Interviewer: The target is a single-stranded DNA-binding protein from Cryobacterium.

Target sequence: MIRPSHRRFSPIALHTQQSLSGFIASDPQQTVTENGDTRFYVRVGQPHFRHEYSGSFTALEPTFHDLVAYRATAERALARFAKGDSFVAEGYVRTFQVERDGEAIQRKEFVAKKIGHDLSRTNYQVDRTHRAGADIEVEHEAEAAHAGSRR

Starting minibinder: GSEDDENSPEVRRVYERYKPLLREIAAIAAAGDFSEAAERRIQRLEAEQYRLYAKYRGDNPENRAILKALDKKAAREEKKLREKYGGVWYAL

Predicted starting complex, target first:
Amino acid sequence: MIRPSHRRFSPIALHTQQSLSGFIASDPQQTVTENGDTRFYVRVGQPHFRHEYSGSFTALEPTFHDLVAYRATAERALARFAKGDSFVAEGYVRTFQVERDGEAIQRKEFVAKKIGHDLSRTNYQVDRTHRAGADIEVEHEAEAAHAGSRR
Amino acid sequence: GSEDDENSPEVRRVYERYKPLLREIAAIAAAGDFSEAAERRIQRLEAEQYRLYAKYRGDNPENRAILKALDKKAAREEKKLREKYGGVWYAL
């Protein structure tokens, strides 16, 4: 079966995830999942804006949400993020239920697969020395002088 | 000195307003009230906390020192609240 001619020349599909940006609104907390995975938990503030007739924008009050990360992302986030930091995250919204007094209550959280400091709101320099050979990936135990096999 | 930053009149004035907000959020969370009304109330308390800090978010050393002092005071209170309410009341 030959695709229609316009589909035959379609570009390779661009795959994206959801994004969330804002600021860290609480001190980061470390917890552990039932499977023993490291979990990063924070409240985050999401800014909102209204576009005015004049062409300017009016800042609205932020809304606040749960953001979590797991395993290596969580470990790195615990080491790198503090209350007040601006961030950009890629991931998805997870909806789940919690039982309270026999009643199921729906909750939502953003699961960050990737998280970084927001360049537009943060001054920093990138340390690229981790690209220099066999001592990369050392942020684990710091003394884990392994050759960069991933975990 | 740096301990005087935490006791400065500006930091004390702002923290007197901030602390009750933090304590109320913790109490709602510890009660396990996940109702829509409770969530809206937490949002309002968090927005007020944000407004209290907002004037210090400019890039200057005085504002950064004030925010650092407020964050240290808040972190100690958060720790007390976690101990009072049995640990990770935010983490659920």
């Amino acid at each position: 079966m030959i695709r229609p001619s316009h589909r035959r020349f379609s570009p390779i599909a661009l795959h994206t995830q959801q994004s969330l940006s804002g600021f860290i609104a609480s001190d980061p907390q470390q917890t552990v999942t039932e499977n023993g995975d490291t979990r990063f938990y924070v409240r985050v503030g999401q800014p909102h804006f209204r576009h005015e007739y004049s062409g300017s924008f009016t800042a609205l009050e932020p809304t606040f949400h749960d953001l979590v990360a797991y395993r290596a992302t969580a470990e790195r986030a615990l080491a790198r993020f503090a209350k007040g930091d601006s961030f950009v995250a890629e991931g998805y919204v997870r909806t789940f239920q919690v039982e309270r007094d026999g009643e199921a209550i729906q909750r939502k959280e953003f699961v960050a697969k990737k998280i970084g400091h927001d360049l537009s709101r943060t001054n920093y320099q990138v340390d690229r020395t981790h690209r220099a050979g066999a001592d990369i990936e050392v942020e684990h135990e710091a003394e884990a002088a392994h050759a960069g096999s991933r975990r | 000195g740096s301990e005087d930053d935490e006791n400065s009149p500006e930091v004390r004035r702002v923290y007197e307003r901030y602390k009750p907000l933090l304590r109320e959020i913790a109490a709602i969370a510890a009660a396990g009230d996940f109702s829509e009304a409770a969530e809206r109330r937490i949002q309002r308390l968090e927005a007020e906390q944000y407004r209290l800090y907002a004037k210090y978010r400019g890039d200057n050393p005085e504002n950064r020192a004030i925010l650092k002092a407020l964050d240290k005071k808040a972190a100690r209170e958060e720790k007390k609240l976690r101990e009072k309410y049995g640990g990770v009341w935010y983490a659920l």

Designer: Every structure and binding outcome here is a prediction, and nothing has been measured.

Interviewer: The first candidate combines p.Gln43Val and p.Glu78Met. Binder Gln43 lies against target Thr63 and Phe64, hydrogen-bonding to the latter's backbone, while binder Glu78 sits near the like-charged target Asp27. Is the pair enhancing, neutral or detrimental?

Designer: Strongly detrimental, as predicted. No reliable bound arrangement emerges. Valine cannot make glutamine's side-chain hydrogen bond, which may matter, but either swap could be responsible.

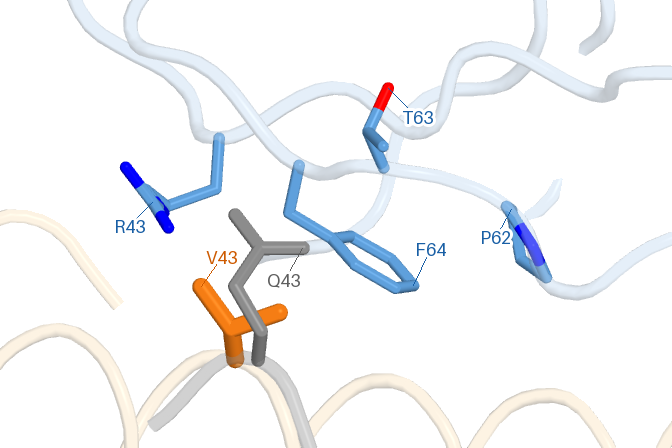
The p.Gln43Val swap near target Arg43, Pro62, Thr63 and Phe64, with the old side chain gray, the new one orange and target residues blue. Here and below, any dashes link polar atoms that lie close in one sampled model; the text goes by what most predictions agree on, which may be fewer bonds.

Interviewer: Tyr50, in the binder's third helix, rests on target Phe23 and Pro62. Verdict on p.Tyr50His?

Designer: Predicted to be neutral, so the starting design stays. Histidine touches the same residues, suggesting that a smaller aromatic ring can serve here.

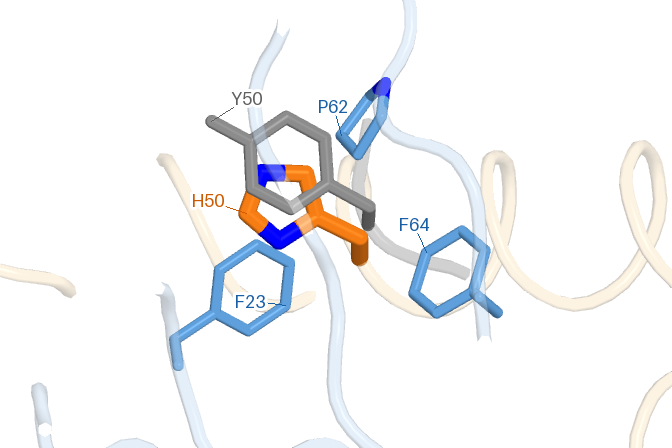
The p.Tyr50His swap with target Phe23, Pro62 and Phe64.

Interviewer: What is the net effect of p.Tyr50Trp, replacing that same tyrosine?

Designer: A gain in predicted binding, making this the best design so far. Tryptophan keeps the contacts with target Phe23 and Pro62, and its broader ring system probably covers their nonpolar surfaces better.

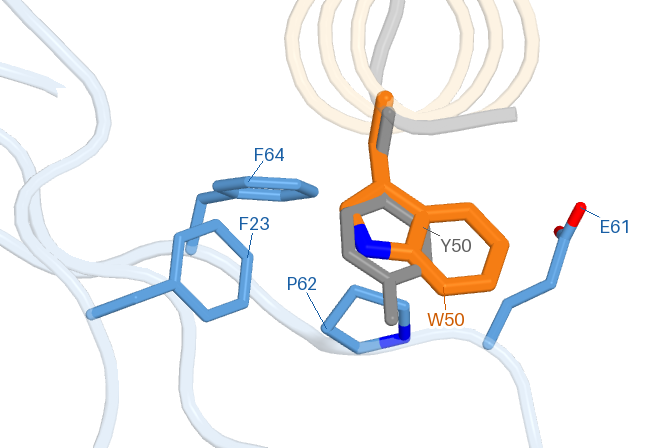
The p.Tyr50Trp swap with target Phe23, Glu61, Pro62 and Phe64.

Interviewer: How does p.Trp50Met, replacing that tryptophan, affect recognition of the target?

Designer: Predicted recognition suffers badly, so tryptophan stays. Methionine reaches target Phe23 but loses Pro62. Tyrosine, histidine and tryptophan all reach both, so a flat ring seems to matter more than hydrophobicity alone.

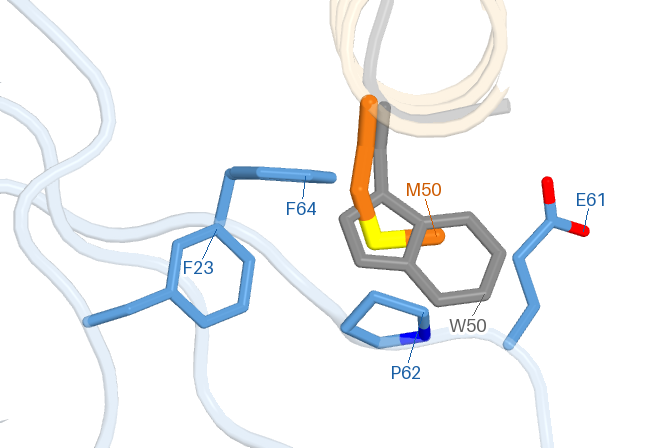
The p.Trp50Met swap with target Phe23, Glu61, Pro62 and Phe64.

Interviewer: Gly32, in a binder loop, just grazes target Arg100. Will the target be bound less tightly after p.Gly32Trp?

Designer: No, about equally tightly in the prediction, and the swap is set aside. Trp32 lies against target Arg100 and Arg151, hydrogen-bonds to the Glu99 backbone, and bonds to Arg100 through its own backbone. Binder Tyr90 also meets target Gln29. These added contacts don't explain the unchanged outcome.

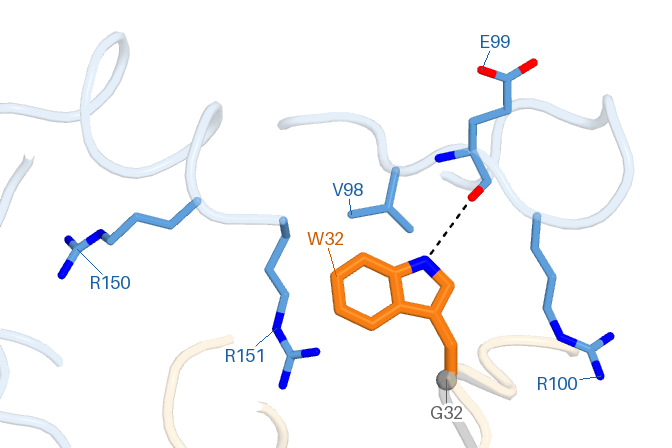
The p.Gly32Trp swap with target Val98, Glu99, Arg100, Arg150 and Arg151.

Interviewer: Trp89, in the binder's tail, brushes target Gln29 and Tyr41. Does p.Trp89Pro weaken or strengthen the association?

Designer: Neither, by prediction, so it is not adopted. Proline makes no lasting target contact, while binder Gly32 gains a backbone hydrogen bond to target Arg100. The large ring apparently contributes little.

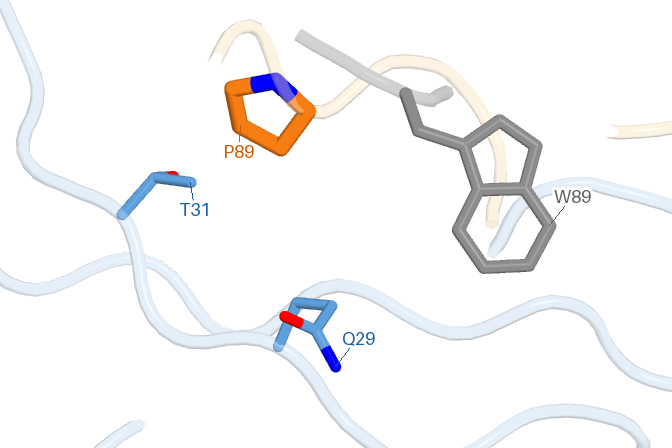
The p.Trp89Pro swap with target Gln29 and Thr31.

Interviewer: In the best design so far, Glu39 of the third helix only skims target Arg43 and Phe64. How would you classify p.Glu39Asp?

Designer: Computed to be neutral, and glutamate stays. The shorter aspartate has no consistent contact with the target, but there was probably little to lose.

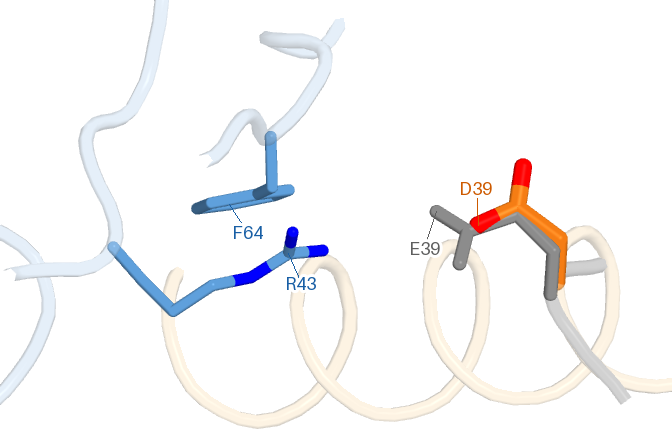
The p.Glu39Asp swap with target Arg43 and Phe64.

Interviewer: Glu46, on the same helix, forms a salt bridge with target Arg43 and leans on Phe64. Your verdict on p.Glu46Asp?

Designer: Predicted to be severely detrimental, with no dependable placement of the binder. Aspartate keeps the charge but is one methylene shorter, so this position likely needs glutamate's reach.

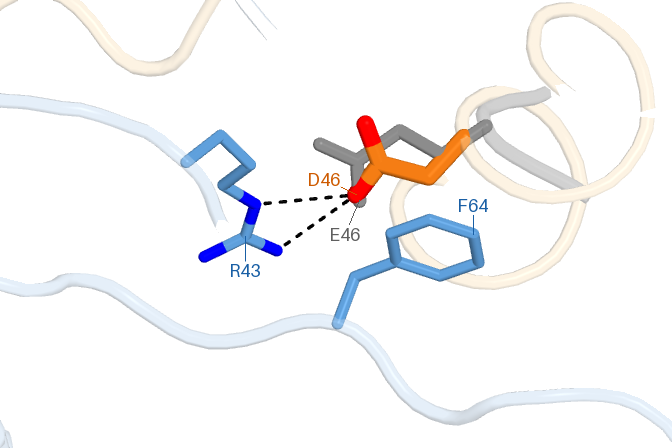
The p.Glu46Asp swap with target Arg43 and Phe64.

Interviewer: Binder Tyr90 sits against target Tyr41 and hydrogen-bonds to it through its own backbone. What is the net effect of p.Tyr90Gly?

Designer: Essentially none on predicted binding, so tyrosine stays. Glycine preserves the backbone bond. Elsewhere, binder Arg51 settles against target Glu61, and binder Arg82 forms a salt bridge with target Asp27. The ring may be dispensable, or those gains may offset its loss.

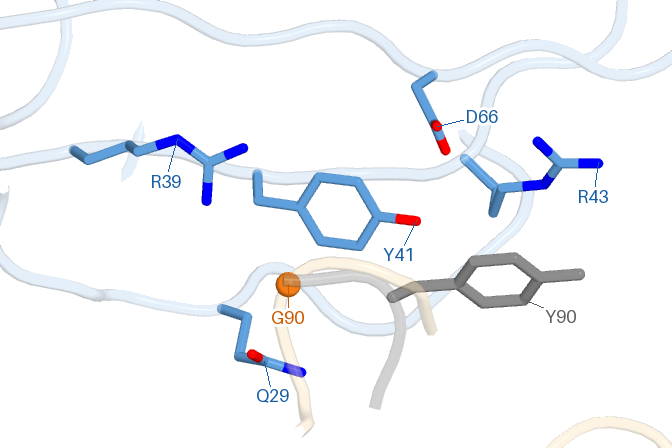
The p.Tyr90Gly swap with target Gln29, Arg39, Tyr41, Arg43 and Asp66.

Interviewer: The next candidate combines p.Gly32Trp and p.Trp89Pro, replacing the glycine that grazes target Arg100 and the tryptophan that brushes target Gln29 and Tyr41. What happens to recognition?

Designer: Predicted recognition improves greatly, and this becomes the best design so far. Trp32 makes a backbone hydrogen bond to target Arg100, while Pro89 has no lasting contact. Binder Glu39 and Tyr90 gain a salt bridge and packing, respectively, with target Arg107. Binder Glu78 now rests on target Ser26 and escapes the repulsion from Asp27. Each swap was neutral alone, so the gain belongs to the pair, perhaps because together they let the binder seat differently.

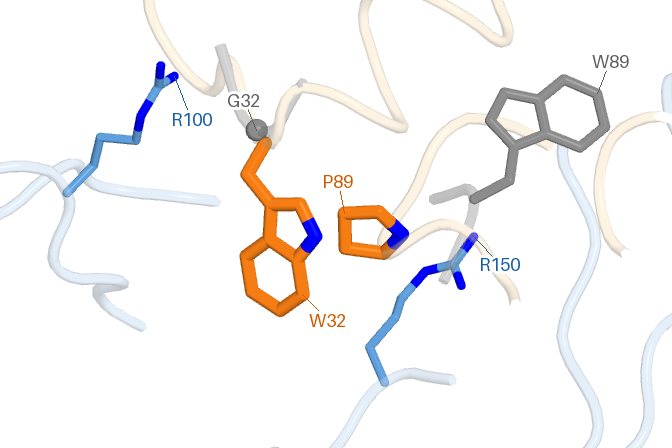
The p.Trp89Pro and p.Gly32Trp swaps with target Arg100 and Arg150, the old binder laid onto the new pose.

Interviewer: Binder Ala31, in the second helix, lightly touches target Arg100. Arg82, in the fourth, lies against target Gln29 and hydrogen-bonds to it. Is the target bound less tightly after p.Ala31Tyr with p.Arg82Tyr?

Designer: Yes, much less tightly in the model, so both are dropped. Neither tyrosine holds a target contact. Binder Ala75 loses its contact with target Asp27, and binder Glu78 trades its Ser26 contact and its bond to the Asp27 backbone for charge repulsion. The fourth helix seems to slip, though neither swap can be singled out.

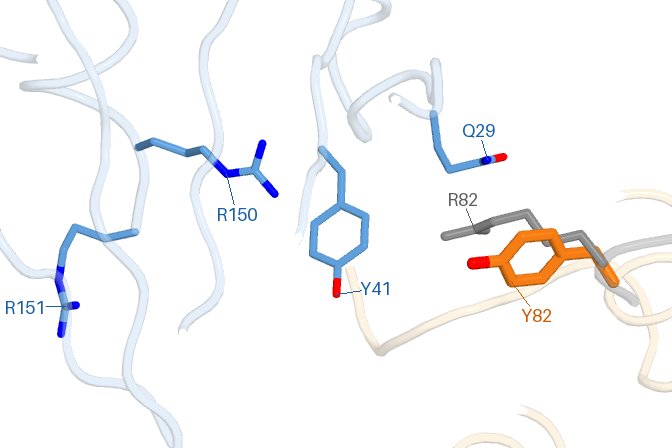
The p.Arg82Tyr swap with target Gln29, Tyr41, Arg150 and Arg151.

Interviewer: Ala47, in the binder's third helix, makes glancing contact with target Glu61 and Phe64. Does p.Ala47Lys weaken or strengthen the association?

Designer: It is predicted to strengthen it, and this is now the best design so far. Lysine only skims target Glu61, Pro62 and Phe64, so the contacts don't account for the gain. Its positive charge near Glu61 may help, although no salt bridge appears.

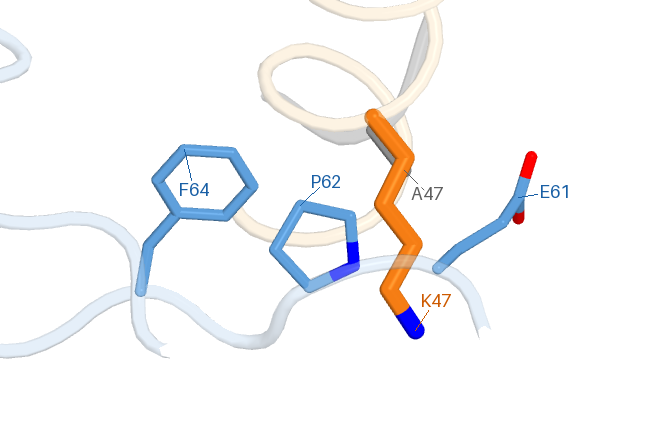
The p.Ala47Lys swap with target Glu61, Pro62 and Phe64.

Interviewer: Phe34, in a binder loop, nestles against target Val98, Ile105 and Arg107. Is p.Phe34Asp enhancing, neutral or detrimental?

Designer: Highly detrimental to predicted binding, so phenylalanine stays. Aspartate retains only target Val98, and a small charged group probably suits this largely nonpolar strand surface poorly. The binder's fourth helix also loses packing against target Ser26, Asp27 and Lys83, and binder Glu78 again meets repulsion from Asp27.

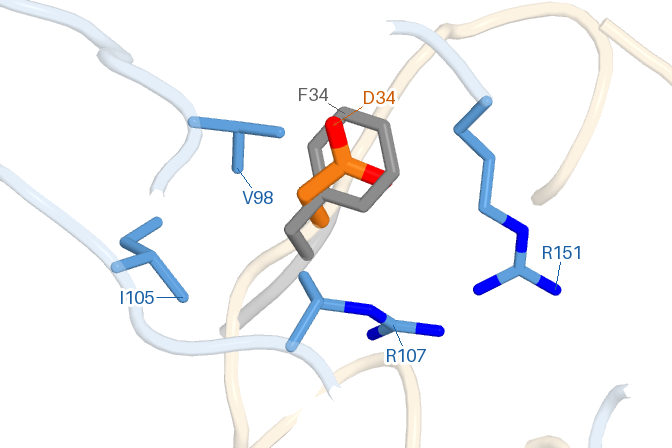
The p.Phe34Asp swap with target Val98, Ile105, Arg107 and Arg151.

Interviewer: Binder Trp32 hydrogen-bonds to target Arg100 through its backbone. And the verdict on p.Trp32Glu?

Designer: A large predicted loss, so tryptophan stays. The backbone bond survives, but no salt bridge forms, and the fourth helix loses the same contacts as in the previous candidate. With Pro89 present, both glycine and glutamate fare worse here, so tryptophan's bulk may help position the binder. The local contacts don't show how.

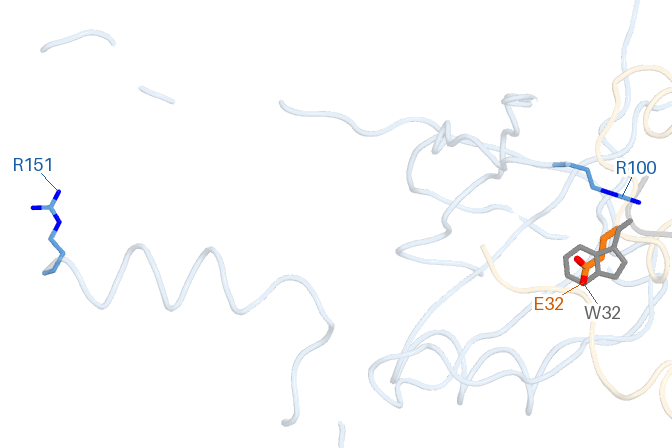
The p.Trp32Glu swap with target Arg100 and Arg151.

Interviewer: Leu92, at the binder's C-terminus, makes a backbone hydrogen bond to target Tyr41. What is the net effect of p.Leu92Glu?

Designer: A steep net loss in predicted binding, and leucine stays. Glutamate merely brushes target Arg39. Binder positions 91 and 92 both lose their backbone bonds to target Tyr41, and the fourth helix loses packing on target Ser26 and Lys83. The added charge may draw the tail out of place.

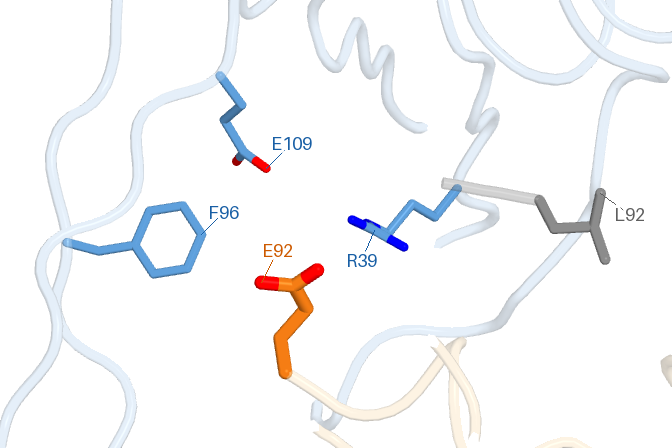
The p.Leu92Glu swap with target Arg39, Phe96 and Glu109, the old binder laid onto the new pose.

Interviewer: Which design is best overall?

Designer: The one carrying p.Gly32Trp, p.Ala47Lys, p.Tyr50Trp and p.Trp89Pro. It is predicted to bind far better than the start, with a confidently modelled interface.

Final sequence: GSEDDENSPEVRRVYERYKPLLREIAAIAAAWDFSEAAERRIQRLEKEQWRLYAKYRGDNPENRAILKALDKKAAREEKKLREKYGGVPYAL

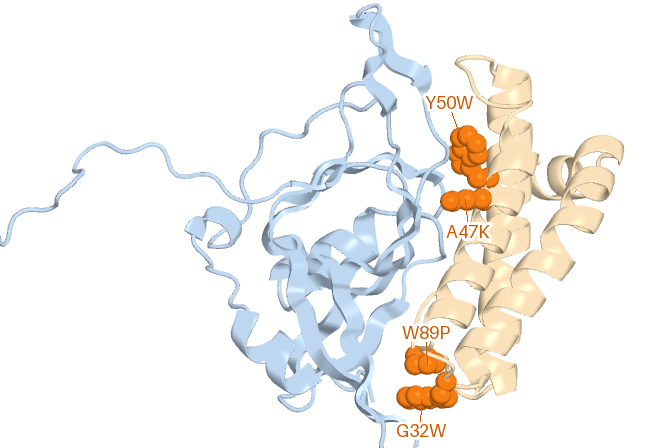
The whole final complex, with the target pale blue, the binder pale orange and the side chains that differ from the start as orange spheres.

Interviewer: What does this target want from a binder?

Designer: The predictions favor an aromatic ring at binder position 50, best of all tryptophan, over target Phe23 and Pro62. They favor full-length glutamate at 46 for target Arg43, lysine at 47 near target Glu61, and phenylalanine at 34 against target Val98, Ile105 and Arg107. Tryptophan at 32 pays off together with proline at 89, and leucine at 92 goes with a tail whose backbone bonds to target Tyr41.

Binder Gln43, Glu78 and Arg82 make polar contacts with the target's Phe64 backbone, Lys83 and Gln29, respectively. They look worth keeping, though each is changed only in a double swap.

The predictions disfavor methionine at 50, a shortened acid at 46, and acids at 32, 34 or 92, despite the target arginines nearby. They also tend to disfavor arrangements that bring the charge of binder Glu78 close to target Asp27.